The target was a thioredoxin domain-containing protein from Chitinophagaceae, or possibly one domain of it.

Target sequence: MKRLLLLAGCLSAASAFAQKGAPRASIDATITGLKDSVVYIIIPKGDDAQKDSVTVTAGHFSWKGNVPEPQKIYIMMAQRYNELFMENAHVTIHGKADSLEALQIKGSKAQAEYDAYKASVADITKQQYALYDKYESVKNDEAAKAAWEKQLNALSEQKQARTAKYIAAHPNSVVSLDLVAEAATMGEYAKINAMYQQLSPAMKQTHTGTALAERLEILRKSAVGQHFMDFTQNDVNGKPVKLSDFKGKYVLLDFWASWCGPCRAENPNVLKNYNQFKDKNFTVVGVSLDESDAKWKEAIAHDNMPWMELSDLKGWKNEVAAQYGIRAIPSNFLIDPNGIIIARDLRGAALEEKLAAVLQ

Starting minibinder sequence: MTAYEVLQLLAEEKADKIDLSKPIFLEGMAIAVAKDEDGDDYAKVILNIKQDGETKEIEVDSKNPRVWFALKELFNR

Computed backbone of the complex, before any changes:
Amino acid sequence: MKRLLLLAGCLSAASAFAQKGAPRASIDATITGLKDSVVYIIIPKGDDAQKDSVTVTAGHFSWKGNVPEPQKIYIMMAQRYNELFMENAHVTIHGKADSLEALQIKGSKAQAEYDAYKASVADITKQQYALYDKYESVKNDEAAKAAWEKQLNALSEQKQARTAKYIAAHPNSVVSLDLVAEAATMGEYAKINAMYQQLSPAMKQTHTGTALAERLEILRKSAVGQHFMDFTQNDVNGKPVKLSDFKGKYVLLDFWASWCGPCRAENPNVLKNYNQFKDKNFTVVGVSLDESDAKWKEAIAHDNMPWMELSDLKGWKNEVAAQYGIRAIPSNFLIDPNGIIIARDLRGAALEEKLAAVLQ
Amino acid sequence: MTAYEVLQLLAEEKADKIDLSKPIFLEGMAIAVAKDEDGDDYAKVILNIKQDGETKEIEVDSKNPRVWFALKELFNR
């Protein structure tokens, strides 16, 4: 008598289908002077995005949909992406097309938190803009320009410190999560991980939080002090070569491409240091983000690159570049004879200085 | 400044080659901050972007101090 027999019916299948189609989020926007006939709602999803086209009539548009979680989204309008912290709620937007930085956004709790964050750093932001406005008056005076850069560096540091305080005080805010995720794009592991650890379990378990944790693990594995991650890629003759084949030497692991002007400009400096230190237990191993075997080989010959060169010819989808978290080139890692990463992103004089210090 | 804010400024400088009315997805970039022939600071950038499934490679040299200073900070120049 304590077990009830339940009959499954077609009604539950129809109800599930209806719930799947029901929107829980909306945007109702009036943008005075907006000339666009179509705008786009962009909802990021890891390395991809949902894109919805929305028709504009007399500066008015509306959107209905869903977001998987409270998160930053974008409205592409007036030739700009405009940030919005969205949730499954009814959001209203009022503003002017010539003043998109002053949009009045209501109905999103996350956006209200972001507005409060922006207010908490507004004095620093105002000073930054004032300094940028002075650039033309100082750019040709070496002492004034150096002072200008020092002032901008100081403001940047103050803003980072206030942002860190905001994150520490708001561990359960999607704004804090976004600020850490933005910093992790190009930031160093130790600093970003310290901010990440302050986030609540709920924020860490979001789609954004999970993606941030994956990014942080990649950054951790390639951090200074870590052992290199081994890999195999083909040399210019199609022969597979392992990075571990170079263990016992100092190795500059250099990410570049033939189409990368900045990389090509640095290659003579890498060659100079290779020739200077190759007899002192040092070599270079290049990983190319080329898609063309011919362009890769032509660049190696043109730039006189005598060291080991590897590629899978997948461009930005190069598996080693993904493994090491490379999002911009040139990038490099200096690896000691025990396989420990001892420096990153050595360019120009800094490359020679580091090599001279470790290879005396 | 965020990587998206820098991308927006760079895209505005290349409005003749980048359709600013459409989403821009950044695949990666090549970057240096350098001095030109006159000693002016600039960012030399190659953007690898995707718009509507089409991959594009866009060269942008920017003397905008918001751009080259932000890139200098972002890439630890």

All structures and binding effects described here are model predictions, so experiments might tell a different story.

I46S, in the binder's second strand, was predicted to bind more weakly than the starting design. Ile46 had rested against the target's Trp259 and Cys260. Serine gave up those contacts and hydrogen-bonded to the backbone of target Gly261, while binder Met29 lost its backbone hydrogen bond to target Ile329. A small polar group was probably poor compensation for uncovering a hydrophobic patch, and the starting design remained the current lead.

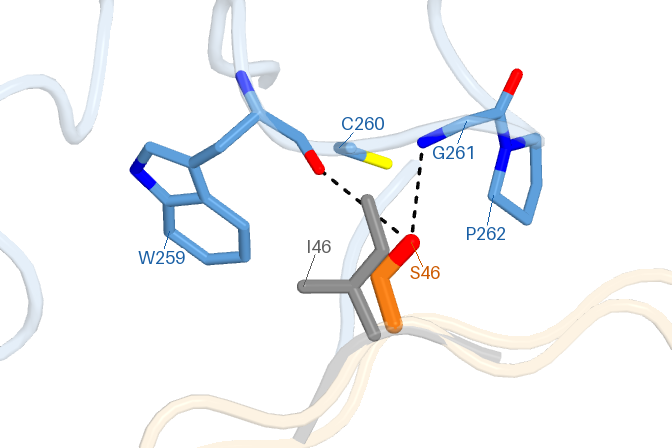
I46S beside target Trp259, Cys260, Gly261 and Pro262, with the old side chain in gray, the new one in orange and target residues in blue. The close-ups each come from a single predicted structure, whose polar contacts are dashed; the description keeps to bonds found in a majority of the models.

The variant pairing G28W, in the first strand, with R77D, at the C-terminus, scored about level with the current lead. Where glycine had only grazed the target's Trp316 and Arg327, tryptophan lay against Arg215 and Arg327. Aspartate removed a positive charge from near target Arg347 but found no firm partner. The binder also moved and lost the backbone bond from its Met29 to target Ile329, so gains and losses may have cancelled. Neither substitution was kept.

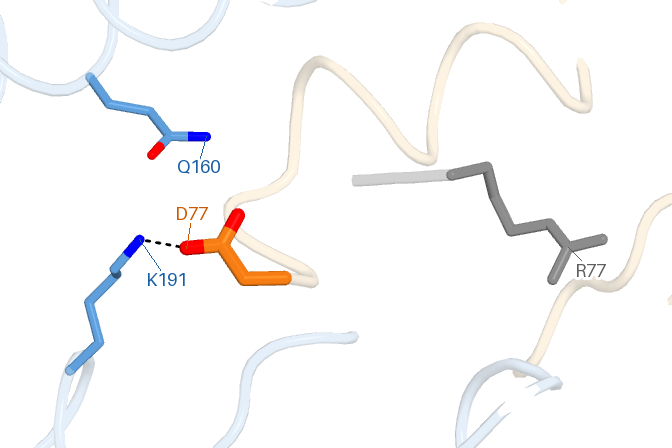
R77D near target Gln160 and Lys191, with the old binder superimposed on the new pose.

With W68A in its second helix, the binder scored below the current lead. Trp68 had lain against Tyr135, Lys145 and Trp148 on the target's helices, whereas alanine made no lasting contact. The binder settled into a different position, and its Gln8 and Pro23 lost contacts elsewhere. The broad indole ring thus seemed to help seat the binder, which a methyl group could not do, and tryptophan stayed.

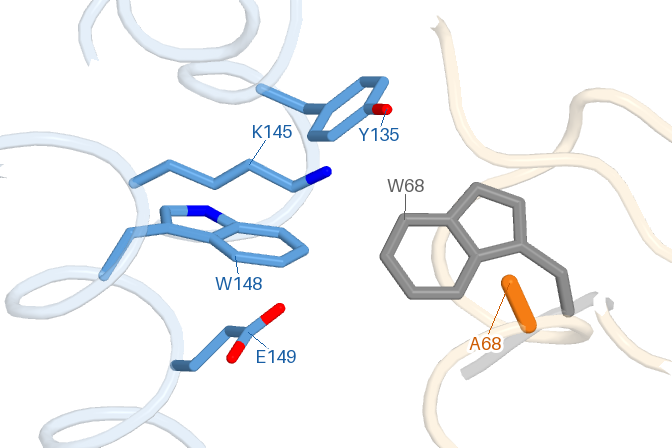
W68A with target Tyr135, Lys145, Trp148 and Glu149.

A32R, in the first strand, left predicted binding essentially unchanged. Arginine preserved alanine's contact with the target's Pro262 and extended to Ala265. Elsewhere, binder Asp40 gained a salt bridge to target Lys139, and binder Gln8 lost a hydrogen bond to the backbone of target Gln79. The site apparently had room for a long side chain without rewarding it, and the substitution was not carried forward.

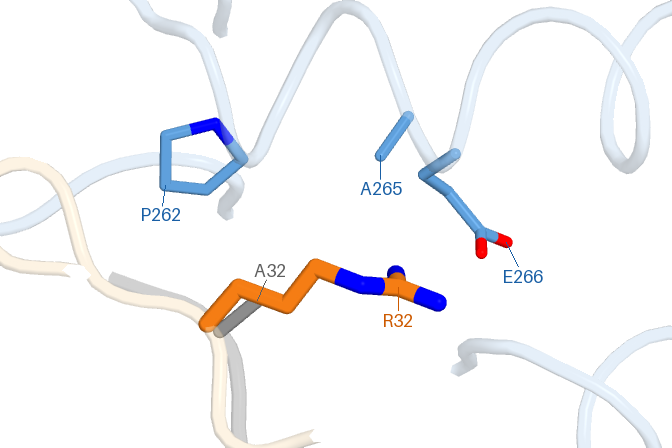
A32R alongside target Pro262, Ala265 and Glu266.

Weaker binding was predicted for F75K, near the end of the second helix. Phe75 had touched the target's Met186 and Ala328, and its backbone had hydrogen-bonded to Arg347. Lysine exchanged all of this for a hydrogen bond to the backbone of target Pro330. A positive charge was plausibly a poor match for a partly hydrophobic site with an arginine nearby, and the current lead stood.

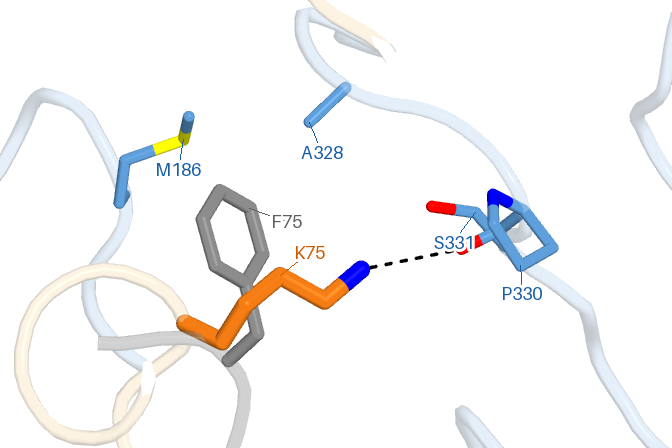
F75K among target Met186, Ala328, Pro330 and Ser331.

Together, A30L in the first strand and F69W in the second helix scored far below the current lead. Leucine left alanine's place against the target's Cys260 and Pro262 for Trp259 and Ile329. Tryptophan retained phenylalanine's contacts with target Leu152 and Asn153 and added Tyr132, Trp148 and Glu149. However, the binder was displaced, and both its Met29 and Ile31 lost their backbone hydrogen bonds to target Ile329. Extra bulk may have pried this strand pairing apart, though neither substitution could be blamed individually. Both were dropped.

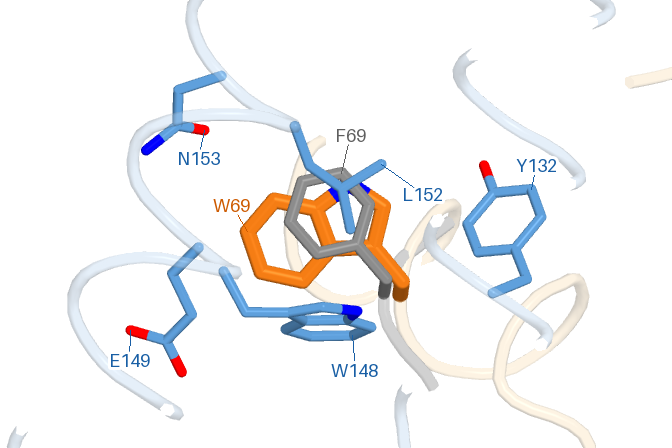
F69W with target Tyr132, Trp148, Glu149, Leu152 and Asn153.

Q8K in the first helix, combined with F69D, was predicted to bind much more weakly. Lysine kept glutamine's hydrogen bond to the backbone of target Tyr81 but lost the bond to Gln79 and the contact with Arg80. Aspartate hydrogen-bonded to target Tyr132 and still touched Leu152, but no longer Asn153. Either a positive charge near Arg80 or a carboxylate replacing a ring against Leu152 could have been costly, and the pair was set aside.

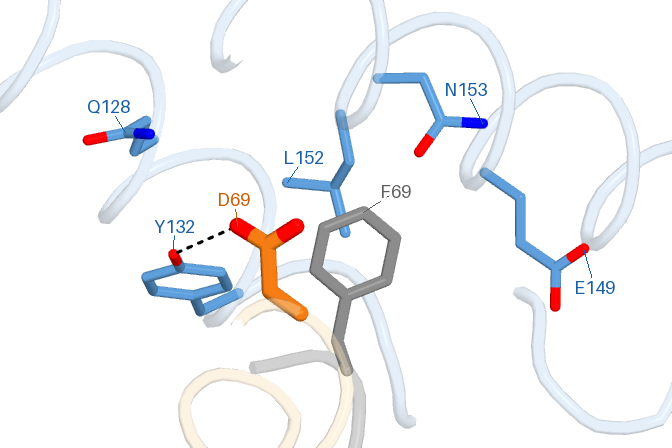
F69D with target Gln128, Tyr132, Glu149, Leu152 and Asn153.

The variant carrying E12M in the first helix and K72I in the second fell far below the current lead in score. Glu12 had only brushed the target's Gln79 and Arg80, while Lys72 had formed a salt bridge with Glu149. No reliable placement of the binder emerged, so the new contacts could not be read. Replacing charges with hydrophobic groups beside oppositely charged target residues was a possible cause, but the separate effects were unknown. Both original residues stayed.

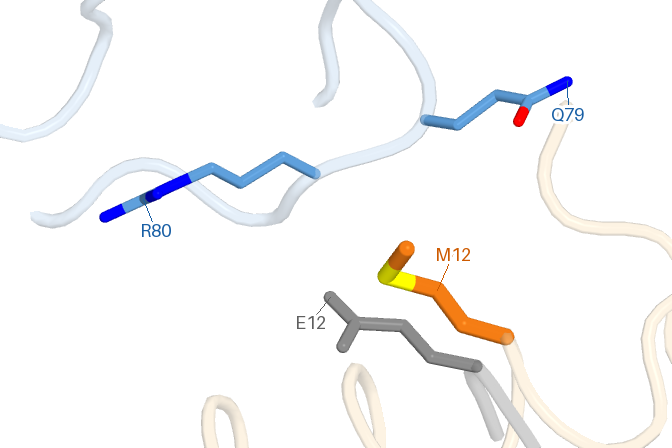
E12M in relation to target Gln79 and Arg80.

E57Y, in the third strand, made no clear difference to predicted binding. Glutamate had been just within reach of the target's Trp259, and tyrosine made fuller contact with it. Aromatic rings often pair well, but this added contact brought no evident benefit and was not adopted.

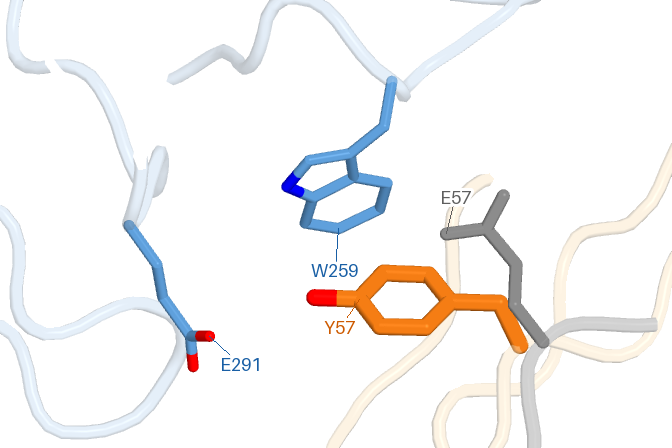
E57Y next to target Trp259 and Glu291.

For I46Y, the prediction was much weaker binding. Isoleucine had fitted against the target's Trp259 and Cys260, but with tyrosine the complex could not be modelled with any certainty. Taken with the serine result, this suggested a site suited to a medium-sized hydrophobic side chain, with too little room for a long, rigid ring. Ile46 was retained.

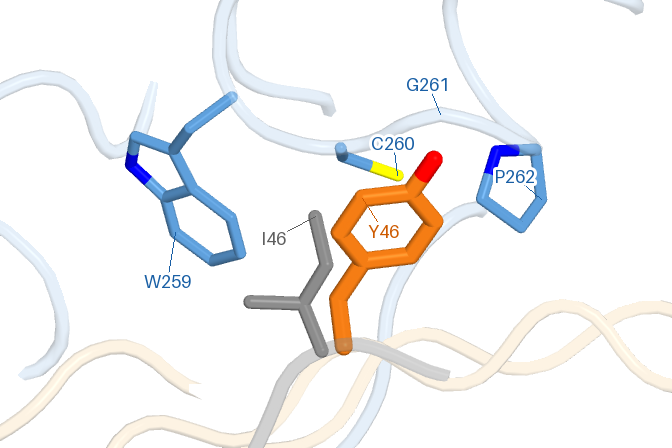
I46Y in relation to target Trp259, Cys260, Gly261 and Pro262.

E5Y in the first helix and F25Y in the first strand jointly scored far below the current lead. Glu5 had lacked a consistent partner, and its replacement only skimmed the target's Tyr129. Binder Tyr25 traded phenylalanine's contact with target Ala49 for a hydrogen bond to the backbone of Asp47. The salt bridge from binder Lys72 to target Glu149 also disappeared, as did the contact between binder Ala30 and target Pro262. These scattered losses did not reveal which substitution was responsible, and neither was kept.

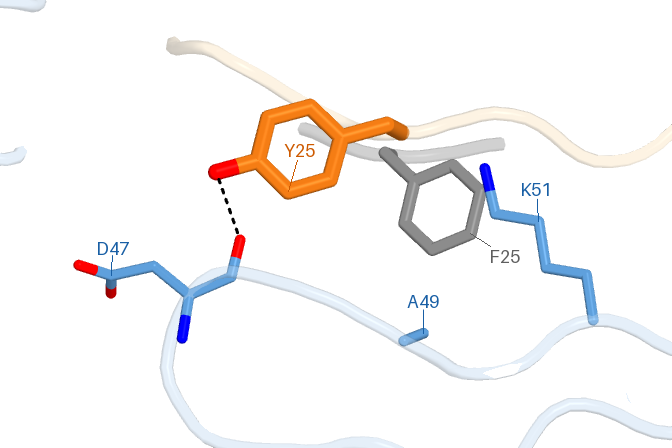
F25Y near target Asp47, Ala49 and Lys51.

F69Y was predicted to bind more tightly than the current lead. Phenylalanine had contacted the target's Leu152 and Asn153. Tyrosine held on to Leu152, added Tyr132 and Glu149, and hydrogen-bonded to Asn153 and to the backbone of both Leu152 and Asn153. Binder Asp41 also no longer sat close to the like charge of target Glu149. The gain probably came from keeping a ring of similar size while adding a hydroxyl where polar partners were available, a combination that neither tryptophan nor aspartate had offered. This variant became the current lead.

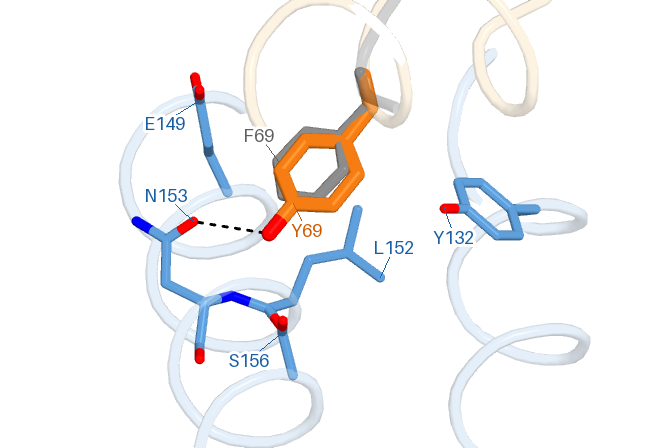
F69Y with target Tyr132, Glu149, Leu152, Asn153 and Ser156.

Adding E12D and F75V produced a variant that scored below the current lead. In that lead, Glu12 formed a salt bridge with the target's Arg80, which the shorter aspartate scarcely reached. Valine lost phenylalanine's contacts with target Met186 and Ala328, although its backbone hydrogen-bonded to Arg347. Lost reach at either position could have explained the decline, and both substitutions were discarded.

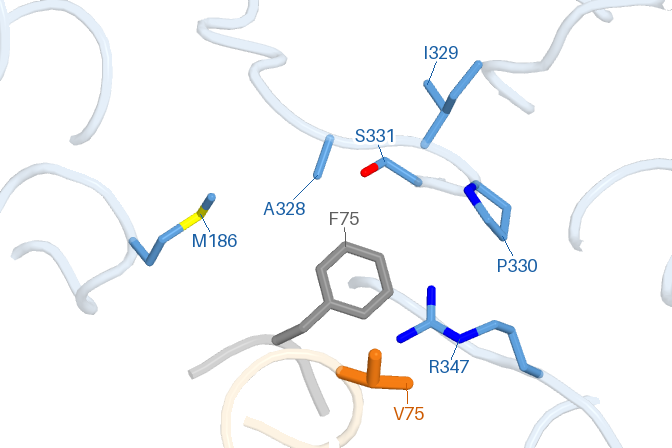
F75V among target Met186, Ala328, Ile329, Pro330, Ser331 and Arg347.

M29I, in the first strand, weakened predicted binding. Isoleucine kept methionine's backbone hydrogen bond to the target's Ile329, added one to Arg327 and touched Ala328. Binder Asp40 and Asp41 also gained polar contacts with target Lys139 and Tyr135, respectively. These apparent gains did not explain the outcome, and methionine stayed.

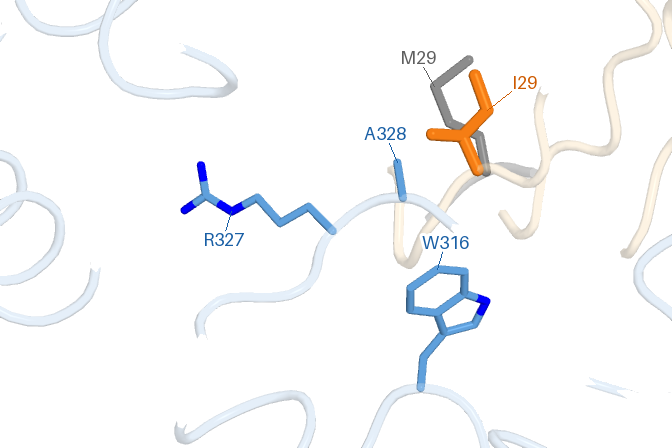
M29I beside target Trp316, Arg327 and Ala328.

F75L with R77D scored roughly the same as the current lead. Leucine lost the ring's contacts with the target's Met186 and Ala328 and only grazed Arg347, while binder position 77 remained at the fringe of target Glu188 with either charge. Unless aspartate masked a loss, those phenylalanine contacts were dispensable, so their absence alone might not explain the lysine and valine variants. Leucine may simply have suited the site or the helix better than those residues. The current lead was unchanged.

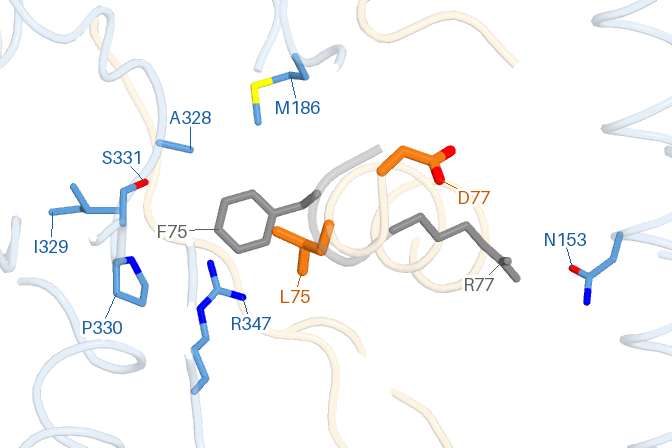
F75L and R77D with target Asn153, Met186, Ala328, Ile329, Pro330, Ser331 and Arg347.

S21T, in the loop after the first helix, and N48R, in the second strand, were together predicted to bind more weakly. Threonine, like serine, made only glancing contact with the target's Tyr40 and Gln79. Asn48 had nestled against target Trp259 and Trp316, hydrogen-bonding to the latter. Arginine still touched Trp316 and formed a salt bridge with Glu291, but lost the hydrogen bond and the Trp259 contact. That exchange was the likelier cause, although it was not tested alone, and the pair was not kept.

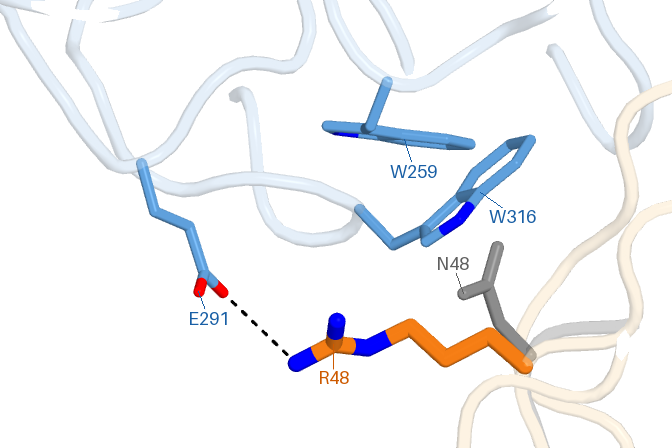
N48R with target Trp259, Glu291 and Trp316.

I24Y and F25W, where that loop entered the first strand, scored above the current lead. Tyrosine preserved isoleucine's backbone hydrogen bond to the target's Tyr81 and added contacts with Met76 and the same Tyr81. Phe25 had no persistent partner in the current lead, whereas tryptophan reached target Leu6, Ile42 and Ala49. The larger rings probably covered more of this hydrophobic surface, although their contributions could not be separated. Both were carried forward.

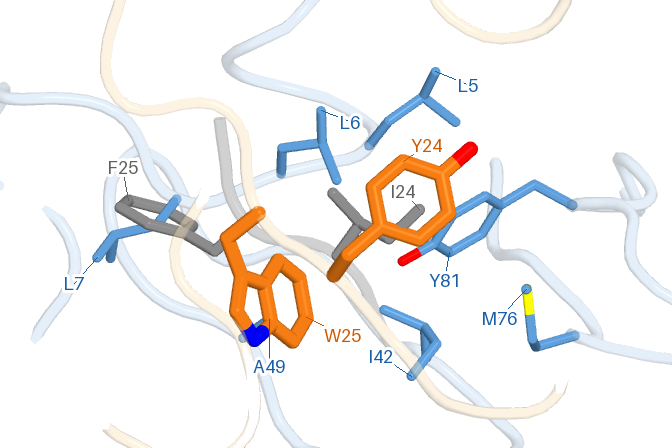
I24Y and F25W with target Leu5, Leu6, Leu7, Ile42, Ala49, Met76 and Tyr81.

The best design overall combined I24Y, F25W and F69Y. It scored above the starting design, and its interface was predicted with confidence.

Final minibinder sequence: MTAYEVLQLLAEEKADKIDLSKPYWLEGMAIAVAKDEDGDDYAKVILNIKQDGETKEIEVDSKNPRVWYALKELFNR

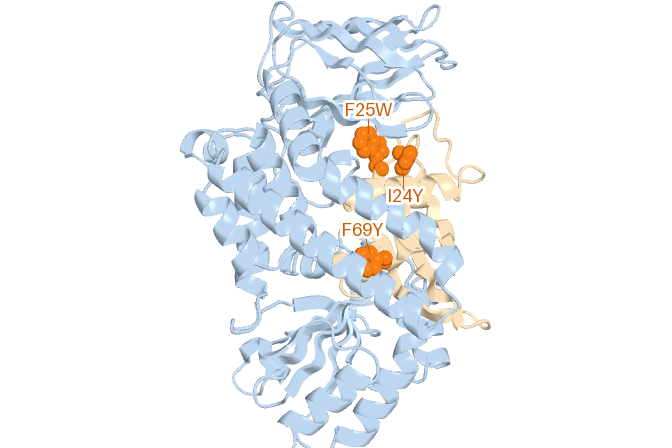
The whole final complex, with the target in pale blue, the binder in pale orange and the side chains that differ from the start as orange spheres.

Across these variants, the predictions favored aromatic side chains in two regions. Against the target's helices, binder position 68 did best with tryptophan beside Tyr135 and Trp148, and position 69 with tyrosine, combining ring contact at Tyr132 and Leu152 with hydrogen bonding at Asn153. Binder Tyr24 and Trp25 were favored as a pair over the target surface formed by Leu6, Ile42, Ala49, Met76 and Tyr81.

Around the target's Trp259, Cys260 and Pro262, the predictions favored a close fit, with medium-sized, hydrophobic isoleucine at binder position 46. They also supported keeping binder Met29 and Ile31 paired through their backbones with target Ile329. On evidence from paired substitutions only, they favored a small Ala30, Asn48 beside target Trp316, and the polar links from binder Gln8, Glu12 and Lys72 to target Tyr81, Arg80 and Glu149, respectively. Binder position 75 appeared to accept phenylalanine or leucine, while positions 28, 32, 57 and 77 tolerated change without clear gain.

The predictions argued against serine or tyrosine at binder position 46, alanine at 68, lysine at 75 and isoleucine at 29. They also discouraged trading away established contacts or crowding the strand pairing, since a new salt bridge or a broader contact surface often failed to improve predicted binding.